User: What chemical problem does the phosphopantetheine attachment site from Kibdelosporangium aridum pose for an antibody?

Reply: Its largely helical surface mixes exposed hydrophobic side chains with many acidic ones and an arginine, so a binder must cover greasy patches without stranding charges. Every structure and binding effect here is a prediction from modelled interfaces, and none is measured.

User: Here is the target: MDSIEDAVVRIVTKEAQEYTGGPVTMDTELGSGGLGLSSLGLIRVLVCIEDELDADFDDEQVMSANIRTVRDIVSIARDCAGSLS

And the starting Fv, our first template: VH: DVQLQESGPSLVKPSQTLSLTCSVTGDSKNFRLISWIRKFPGNRLEYMGFVYTEEFIFYNPSLKSRISITRDTSKNQYYLDLNSVTTEDTATYYCANFNFKYWGQGTLVTVSA VL: DIVLTQSPATLSVTPGNSVSLSCRASQSVGGYLHWYQQKSHESPRLLIKYVSTLLSGIPSRFSGSGSGTDFTLSINSVETEDFGMYFCQQDKENHVTFGGGTKLEIK

Predicted structure:
């Protein structure tokens, strides 16, 4: 697990206050079938990741990503880190 | 230093649109999600909605036919429009950041003929 | 909507005594329950996140407990600066709601 994956897993785990389902993996669902995050909870996760990685997620990137799993967040974070904007 | 400040009219007539601005200074990353909250006479708080970036938005269902929350990224300003107001919309209006740690000082808007 | 009912509406206390403020949710909010203080002419101040996590700078005399639908804010040895309104708030879902508040006043 690379440093981006570690950061995302740590942040989503911290925000998932009701989650007791064991290790968070790349395939863990963010919503009611998994971590139980609301849309507001998801956005809090995204803002925290932006802050930690010193990144600005693009509106189109977030809106088009169809964010369902931890992997989807990691993909957005990698795209932003790769561009180093 | 992170600061939020609401601005706009203090008096609005019934049936008009209430328009407020939240201006944000300091570390902009903490303010990518801005919420609007209002406090009625009698100390009841009501969450109105949020905007994250320009197109990721939530509105309180009780307001969603009347409310618009938008952002101008070039000015770091966030806007609340509430259409067709009545005296029941008299309240102190606040903006706040994503985790509600930072709030503006609030602006009282009175709706009166 | 998730309704948060706070009790009592007003709580009169002599400084130095301890108090507990109740917040009851109409359905489970899990750990997504937060507490605010609001003094006259000020904005709400976040005290406690996620039931029991004290914000930096908040005195240790404040504590939170509870789970599911029943939550308590406790103030051990109330000080004169603690008087004001206290609100609970849930954000388990996007429709954030607040309790009606408890006014803490000097006896």
């Amino acid at each position: 697990m690379d440093s981006i994956e570690d950061a995302v897993v740590r942040i989503v785990t911290k925000e998932a206050q009701e989650y007791t389902g064991g290790p968070v993996t790349m395939d863990t669902e963010l919503g009611s079938g998994g971590l139980g995050l609301s849309s507001l909870g998801l956005i809090r996760v995204l803002v925290c990741i932006e802050d930690e990685l010193d990144a600005d997620f693009d509106d189109e990137q977030v809106m088009s990503a169809n964010i369902r799993t931890v992997r989807d967040i990691v993909s957005i974070a990698r795209d932003c880190a790769g561009s180093l904007s | 230093d992170v600061q939020l400040q609401e601005s706009g009219p203090s008096l609005v007539k019934p049936s008009q649109t209430l328009s407020l601005t939240c201006s944000v200074t300091g570390d902009s990353k903490n303010f990518r999600l801005i919420s609007w909250i209002r406090k009625f006479p009698g100390n009841r708080l009501e969450y109105m909605g949020f905007v994250y970036t320009e197109e990721f938005i939530f509105y309180n269902p009780s307001l969603k036919s009347r409310i618009s929350i938008t952002r101008d990224t070039s000015k770091n300003q966030y806007y609340l429009d509430l259409n067709s107001v009545t005296t029941e919309d008299t309240a102190t209006y606040y903006c706040a950041n994503f985790n509600f740690k930072y709030w503006g000082q609030g602006t009282l808007v009175t709706v009166s003929a | 909507d998730i309704v948060l009912t706070q009790s009592p509406a007003t709580l009169s206390v002599t400084p130095g005594n301890s108090v507990s403020l109740s917040c009851r949710a109409s359905q489970s909010v899990g750990g997504y329950l937060h507490w605010y203080q609001q003094k006259s002419h000020e904005s709400p101040r976040l005290l406690i996140k996620y039931v029991s996590t004290l914000l930096s700078g908040i005195p240790s005399r404040f504590s939170g407990s509870g789970s599911g639908t029943d939550f308590t804010l406790s103030i051990n040895s109330v000080e004169t600066e603690d008087f004001g309104m206290y609100f609970c708030q849930q954000d388990k879902e996007n429709h954030v709601t607040f309790g009606g508040g408890t006014k803490l006043e000097i006896k």

H: and L: mark the heavy and light chains, each numbered sequentially, and target residues have no prefix. L:D91 in CDR-L3 forms a salt bridge with R44. What does L:D91S do?

Reply: The mutant is expected to be a weaker binder, so the template stays. The model cannot place it reliably. Serine has no charge to offer R44, which suggests that the pairing helps anchor the antibody.

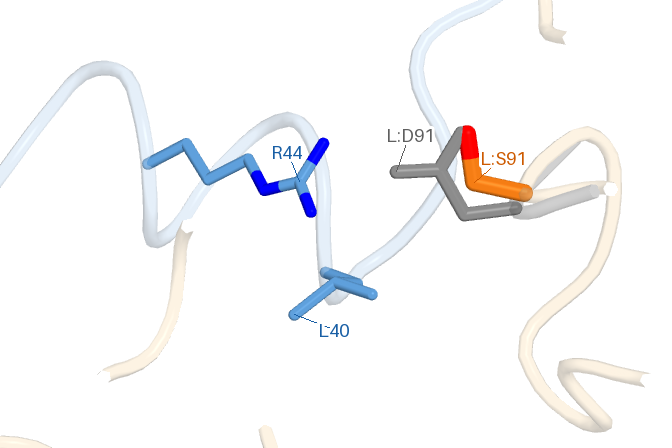
L:D91S laid onto the earlier pose near L40 and R44, with the old side chain gray, the new one orange and target residues blue. The close-ups each come from a single predicted structure, whose polar contacts are dashed; the description keeps to bonds found in a majority of the models.

User: What about H:K29R, H:F56L and L:N94D together? The CDR-H1 lysine pairs with D54 and D56, the CDR-H2 phenylalanine covers I43, V62 and M63, and the CDR-L3 asparagine hydrogen-bonds to the L40 backbone.

Reply: The predicted effect is positive, and this becomes the template. H:R29 keeps both salt bridges, adds one to D51, touches E50 and bonds to the A55 backbone. H:L56 retains only M63, while L:D94 bonds to S39 and the backbones of S39 and L40. The wider polar network may explain it, but no single swap can take the credit.

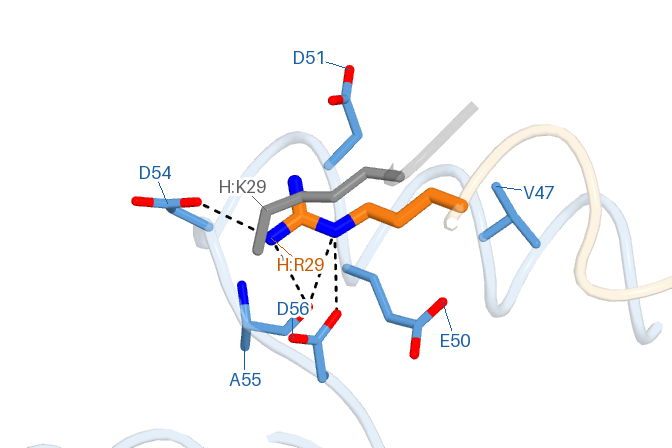
H:K29R with V47, E50, D51, D54, A55 and D56.

User: And L:D94Y, at the residue now bonded to S39 and L40?

Reply: It is far less likely to bind, by the model, and we keep aspartate. Tyrosine rests against S39, L40 and I43 without those hydrogen bonds. A small acceptor probably suits the exposed backbone amides at the start of this helix, which a bulky ring cannot satisfy.

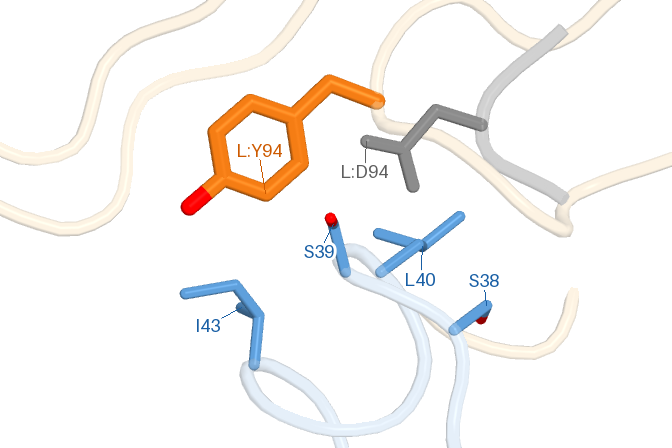
L:D94Y with S38, S39, L40 and I43.

User: L:K92 in CDR-L3 makes a salt bridge to E18. How does L:K92H fare?

Reply: It is a poorer predicted binder and is dropped. Histidine only grazes E18, probably because it is shorter and mostly uncharged.

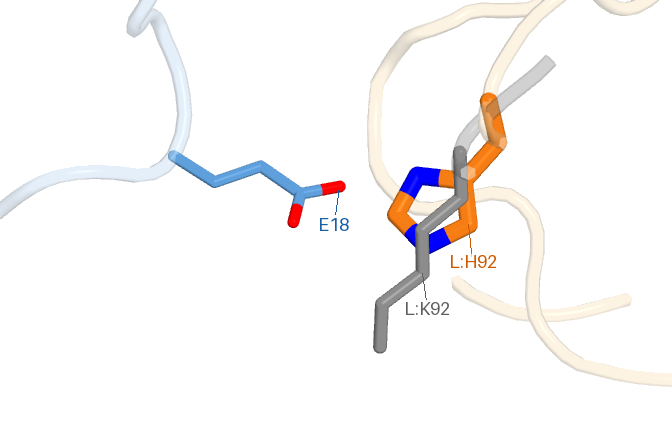
L:K92H beside E18.

User: Suppose L:K92Y replaces that same E18 partner.

Reply: This swap is predicted to diminish binding, so lysine stays. Tyrosine also hardly meets E18. With either ring, H:R29 loses some contact too, but the simplest inference is that E18 favors a long, positive side chain.

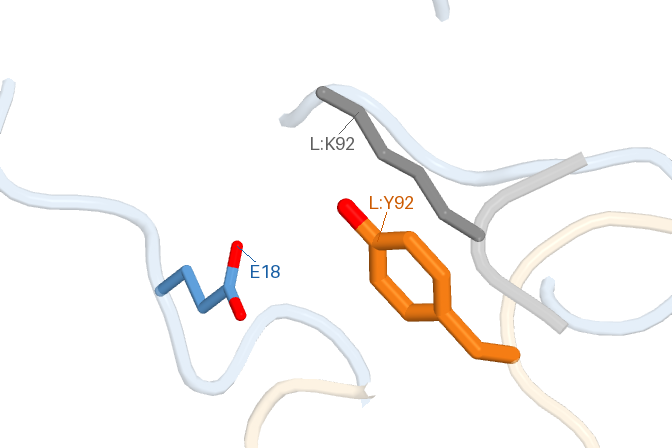
L:K92Y beside E18.

User: H:F50 in CDR-H2 lies against L40. What happens with H:F50L?

Reply: The predicted effect is negative, leaving the template unchanged. Leucine still touches L40, but contacts shift elsewhere, with H:R29 losing its close fit against E50 and D51. The phenyl ring may help set how the antibody sits.

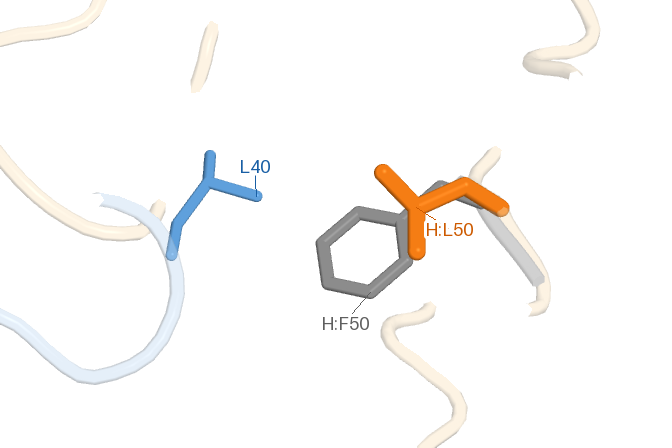
H:F50L near L40, with the old binder laid onto the new pose.

User: L:G30 in CDR-L1 hydrogen-bonds to E18 through its backbone. What does L:G30Y bring?

Reply: We get a better predicted binder, and a new template. The backbone bond gives way to a ring resting against E18, plausibly covering surface that glycine leaves open.

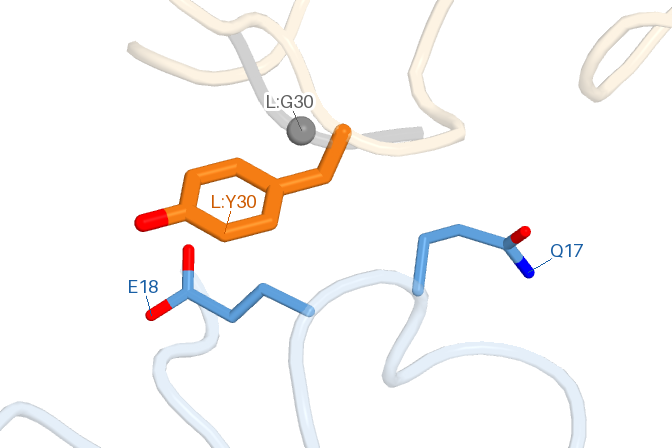
L:G30Y with Q17 and E18.

User: H:R29 pairs with D51, D54 and D56, and also contacts E50 and A55. What about H:R29Y?

Reply: By the model, that mutant is less likely to bind, so arginine remains. Tyrosine finds no lasting partner, and L:D94 loses a bond to S39. The lost salt bridges may contribute, as may a poor fit of the ring.

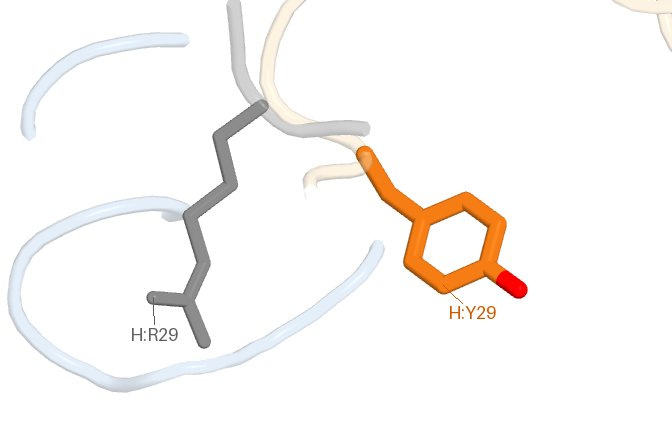
H:R29Y, with the old binder laid onto the new pose.

User: Consider H:E54R with H:F98L. The CDR-H2 glutamate has no consistent contact, and the CDR-H3 phenylalanine sits against R44 and V47.

Reply: Predicted binding is about the same, and neither swap is kept. H:R54 pairs with E60 and H:L98 touches I43, R44 and V47, while H:L33 loses L40. Gains and losses may cancel, or both swaps may be neutral.

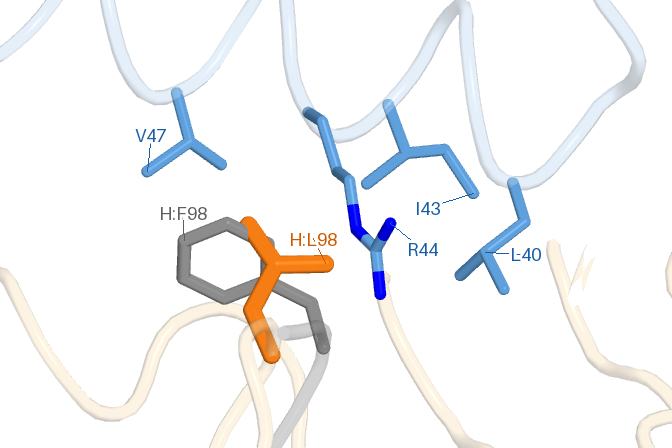
H:F98L with L40, I43, R44 and V47.

User: L:Y30 leans on E18. How does L:Y30F compare?

Reply: The predicted effect is neutral, so tyrosine stays. Phenylalanine makes the same contact, suggesting that the ring matters more than the hydroxyl.

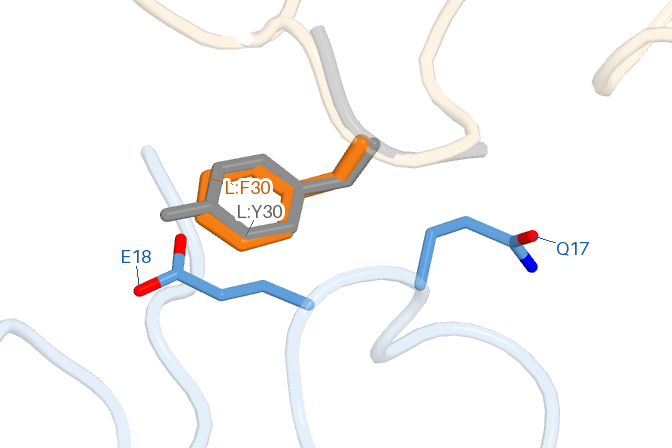
L:Y30F with Q17 and E18.

User: What if H:R29N and H:F98E change both the partner of D51, D54 and D56 and the ring against R44 and V47?

Reply: The mutant is expected to bind about as well as the template, which we retain. H:N29 just brushes D56, H:E98 still lies against R44 and V47, and H:R32 trades its bridges to E50 and D59 for one to D51. The contacts don't explain why so much loss is tolerated, but H:R29 seems dispensable in some settings.

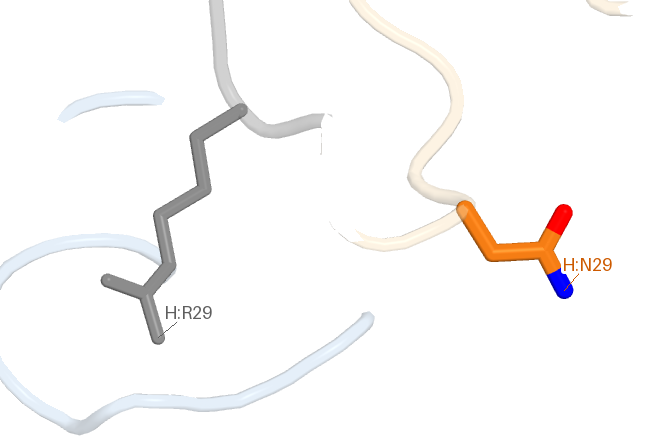
H:R29N, with the old binder laid onto the new pose.

User: H:T53 in CDR-H2 touches M63. What is the effect of H:T53W?

Reply: Little change in binding is predicted, and threonine stays. Tryptophan spreads across D59, E60 and M63. Covering carboxylates without pairing their charges may offer little in return.

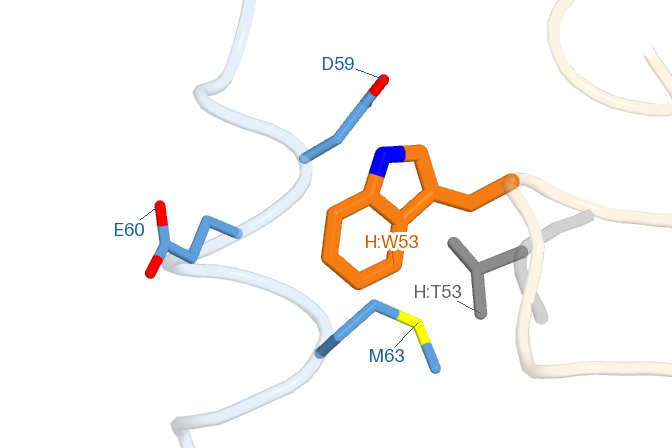
H:T53W with D59, E60 and M63.

User: Back at the ring against L40, what does H:F50M do?

Reply: A weaker binder is expected, so it is set aside. Methionine still reaches L40, but H:R29 loses its salt bridge to D51. As with leucine, hydrophobicity alone seems insufficient to preserve the arrangement.

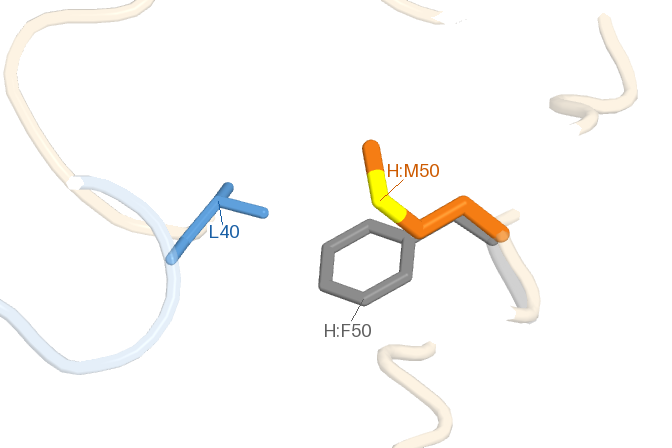
H:F50M near L40, with the old binder laid onto the new pose.

User: And H:F50Y with L:G31N? The phenylalanine contacts L40, and the CDR-L1 glycine only skims Q17.

Reply: The pair is predicted to diminish binding, and the template holds. H:Y50 touches L40 and I43, and L:N31 hydrogen-bonds to Q17, but H:R29 and H:R32 lose their bonds to the A55 and F57 backbones. Those distant losses may outweigh the gains, and either swap could be responsible.

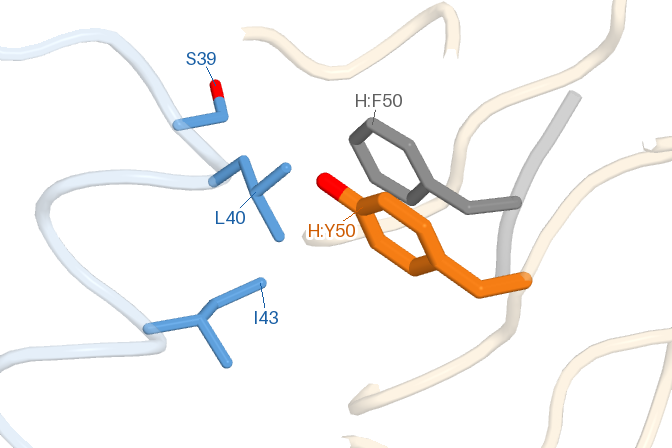
H:F50Y with S39, L40 and I43.

User: What about L:G31N alone, at that faint Q17 contact?

Reply: It too is a poorer predicted binder, so glycine stays. Asparagine scarcely reaches Q17, and the contacts give no clear cause, though the loop may need glycine's flexibility. This leaves H:F50Y's own effect uncertain.

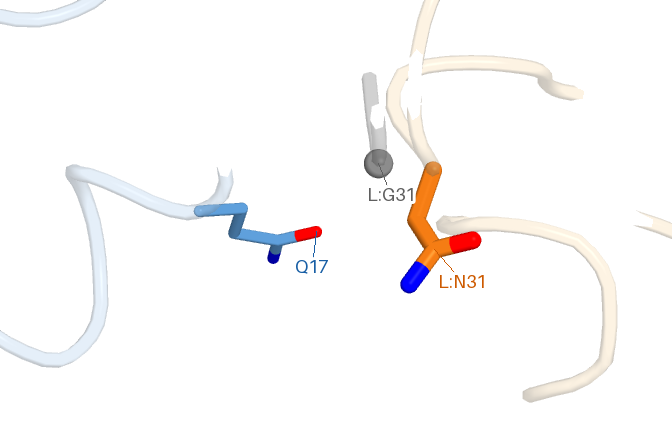
L:G31N beside Q17.

User: H:F31 in CDR-H1 has no persistent contact with the target. How does H:F31T come out?

Reply: It is predicted to boost binding and joins the template. Threonine makes no persistent contact either. Elsewhere, H:F50 gains S39, H:L56 gains L42 and the L:G31 backbone bonds to Q17, while L:Y50 loses E15 and Q17. The effect looks indirect, perhaps through loop shape.

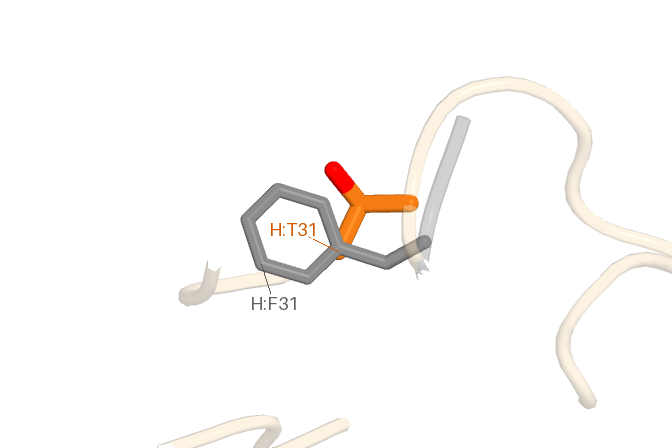
The H:F31T swap in close-up.

User: H:F50 now rests against S39 and L40. What does H:F50K do?

Reply: The predicted effect is strongly negative, so phenylalanine remains. No dependable binding arrangement emerges. Lysine probably combines the loss of the ring with the cost of burying a charge beside L40.

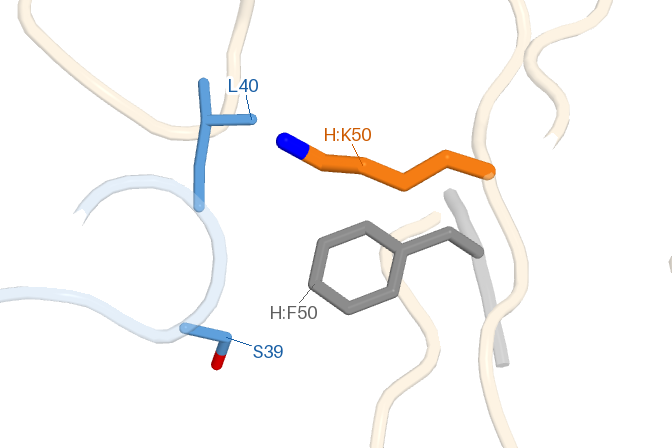
H:F50K with S39 and L40.

User: What about H:F98Y with L:Y32F? H:F98 covers I43, R44 and V47, while L:Y32 in CDR-L1 bonds to the E15 backbone and touches Q17 and R44.

Reply: This mutant is expected to be a stronger binder and becomes the template. H:Y98 keeps the same partners, and L:F32 lies against E15, Q17 and R44 without the hydrogen bond. Both rings may settle better around R44, but the contacts barely change and neither swap is isolated.

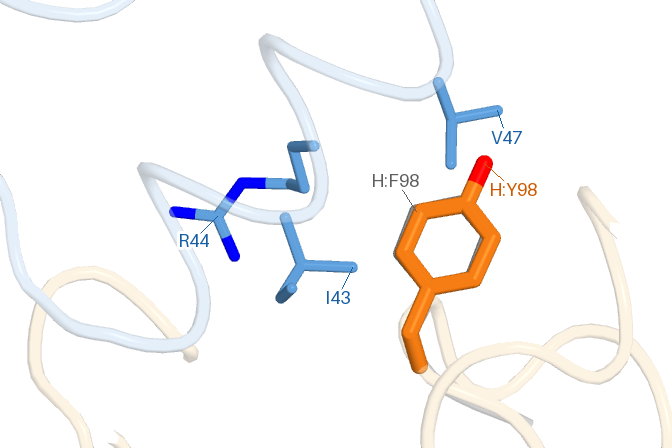
H:F98Y with I43, R44 and V47.

User: Which design is best overall?

Reply: That latest template, which carries H:K29R, H:F31T, H:F56L, H:F98Y, L:G30Y, L:Y32F and L:N94D. It is a far better predicted binder than the start, and its interface is modelled with confidence.

Its sequence is: VH: DVQLQESGPSLVKPSQTLSLTCSVTGDSRNTRLISWIRKFPGNRLEYMGFVYTEELIFYNPSLKSRISITRDTSKNQYYLDLNSVTTEDTATYYCANYNFKYWGQGTLVTVSA VL: DIVLTQSPATLSVTPGNSVSLSCRASQSVYGFLHWYQQKSHESPRLLIKYVSTLLSGIPSRFSGSGSGTDFTLSINSVETEDFGMYFCQQDKEDHVTFGGGTKLEIK

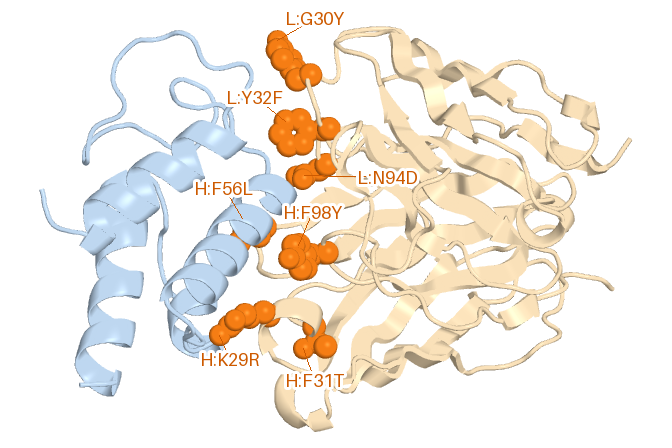
The final complex, with the target pale blue, the binder pale orange and side chains that differ from the start as orange spheres.

User: So what does this target want from a binder?

Reply: The predictions favor a hydrophobic center ringed by matched polar groups. L40, I43 and V47 are covered by H:L33, H:F50, H:Y52, H:Y98 and H:F100. Phenylalanine is preferred at H:50, whereas H:98 appears more tolerant, judging from combined swaps.

Around that center, they favor an acid at L:91 for R44, lysine at L:92 for E18, and a small acceptor such as aspartate at L:94 for the S39 and L40 backbone. An aromatic ring at L:30 suits E18, with glycine beside it at L:31. H:R29 and H:R32 meet the acidic stretch from E50 to D59, though a mutant lacking H:R29 holds level. Off the interface, threonine is favored over phenylalanine at H:31.

They argue most strongly against lysine at H:50 and tyrosine at L:94, and also against flexible hydrophobic replacements for H:F50, tyrosine at H:29, asparagine at L:31, and giving up the charge at L:91 or L:92.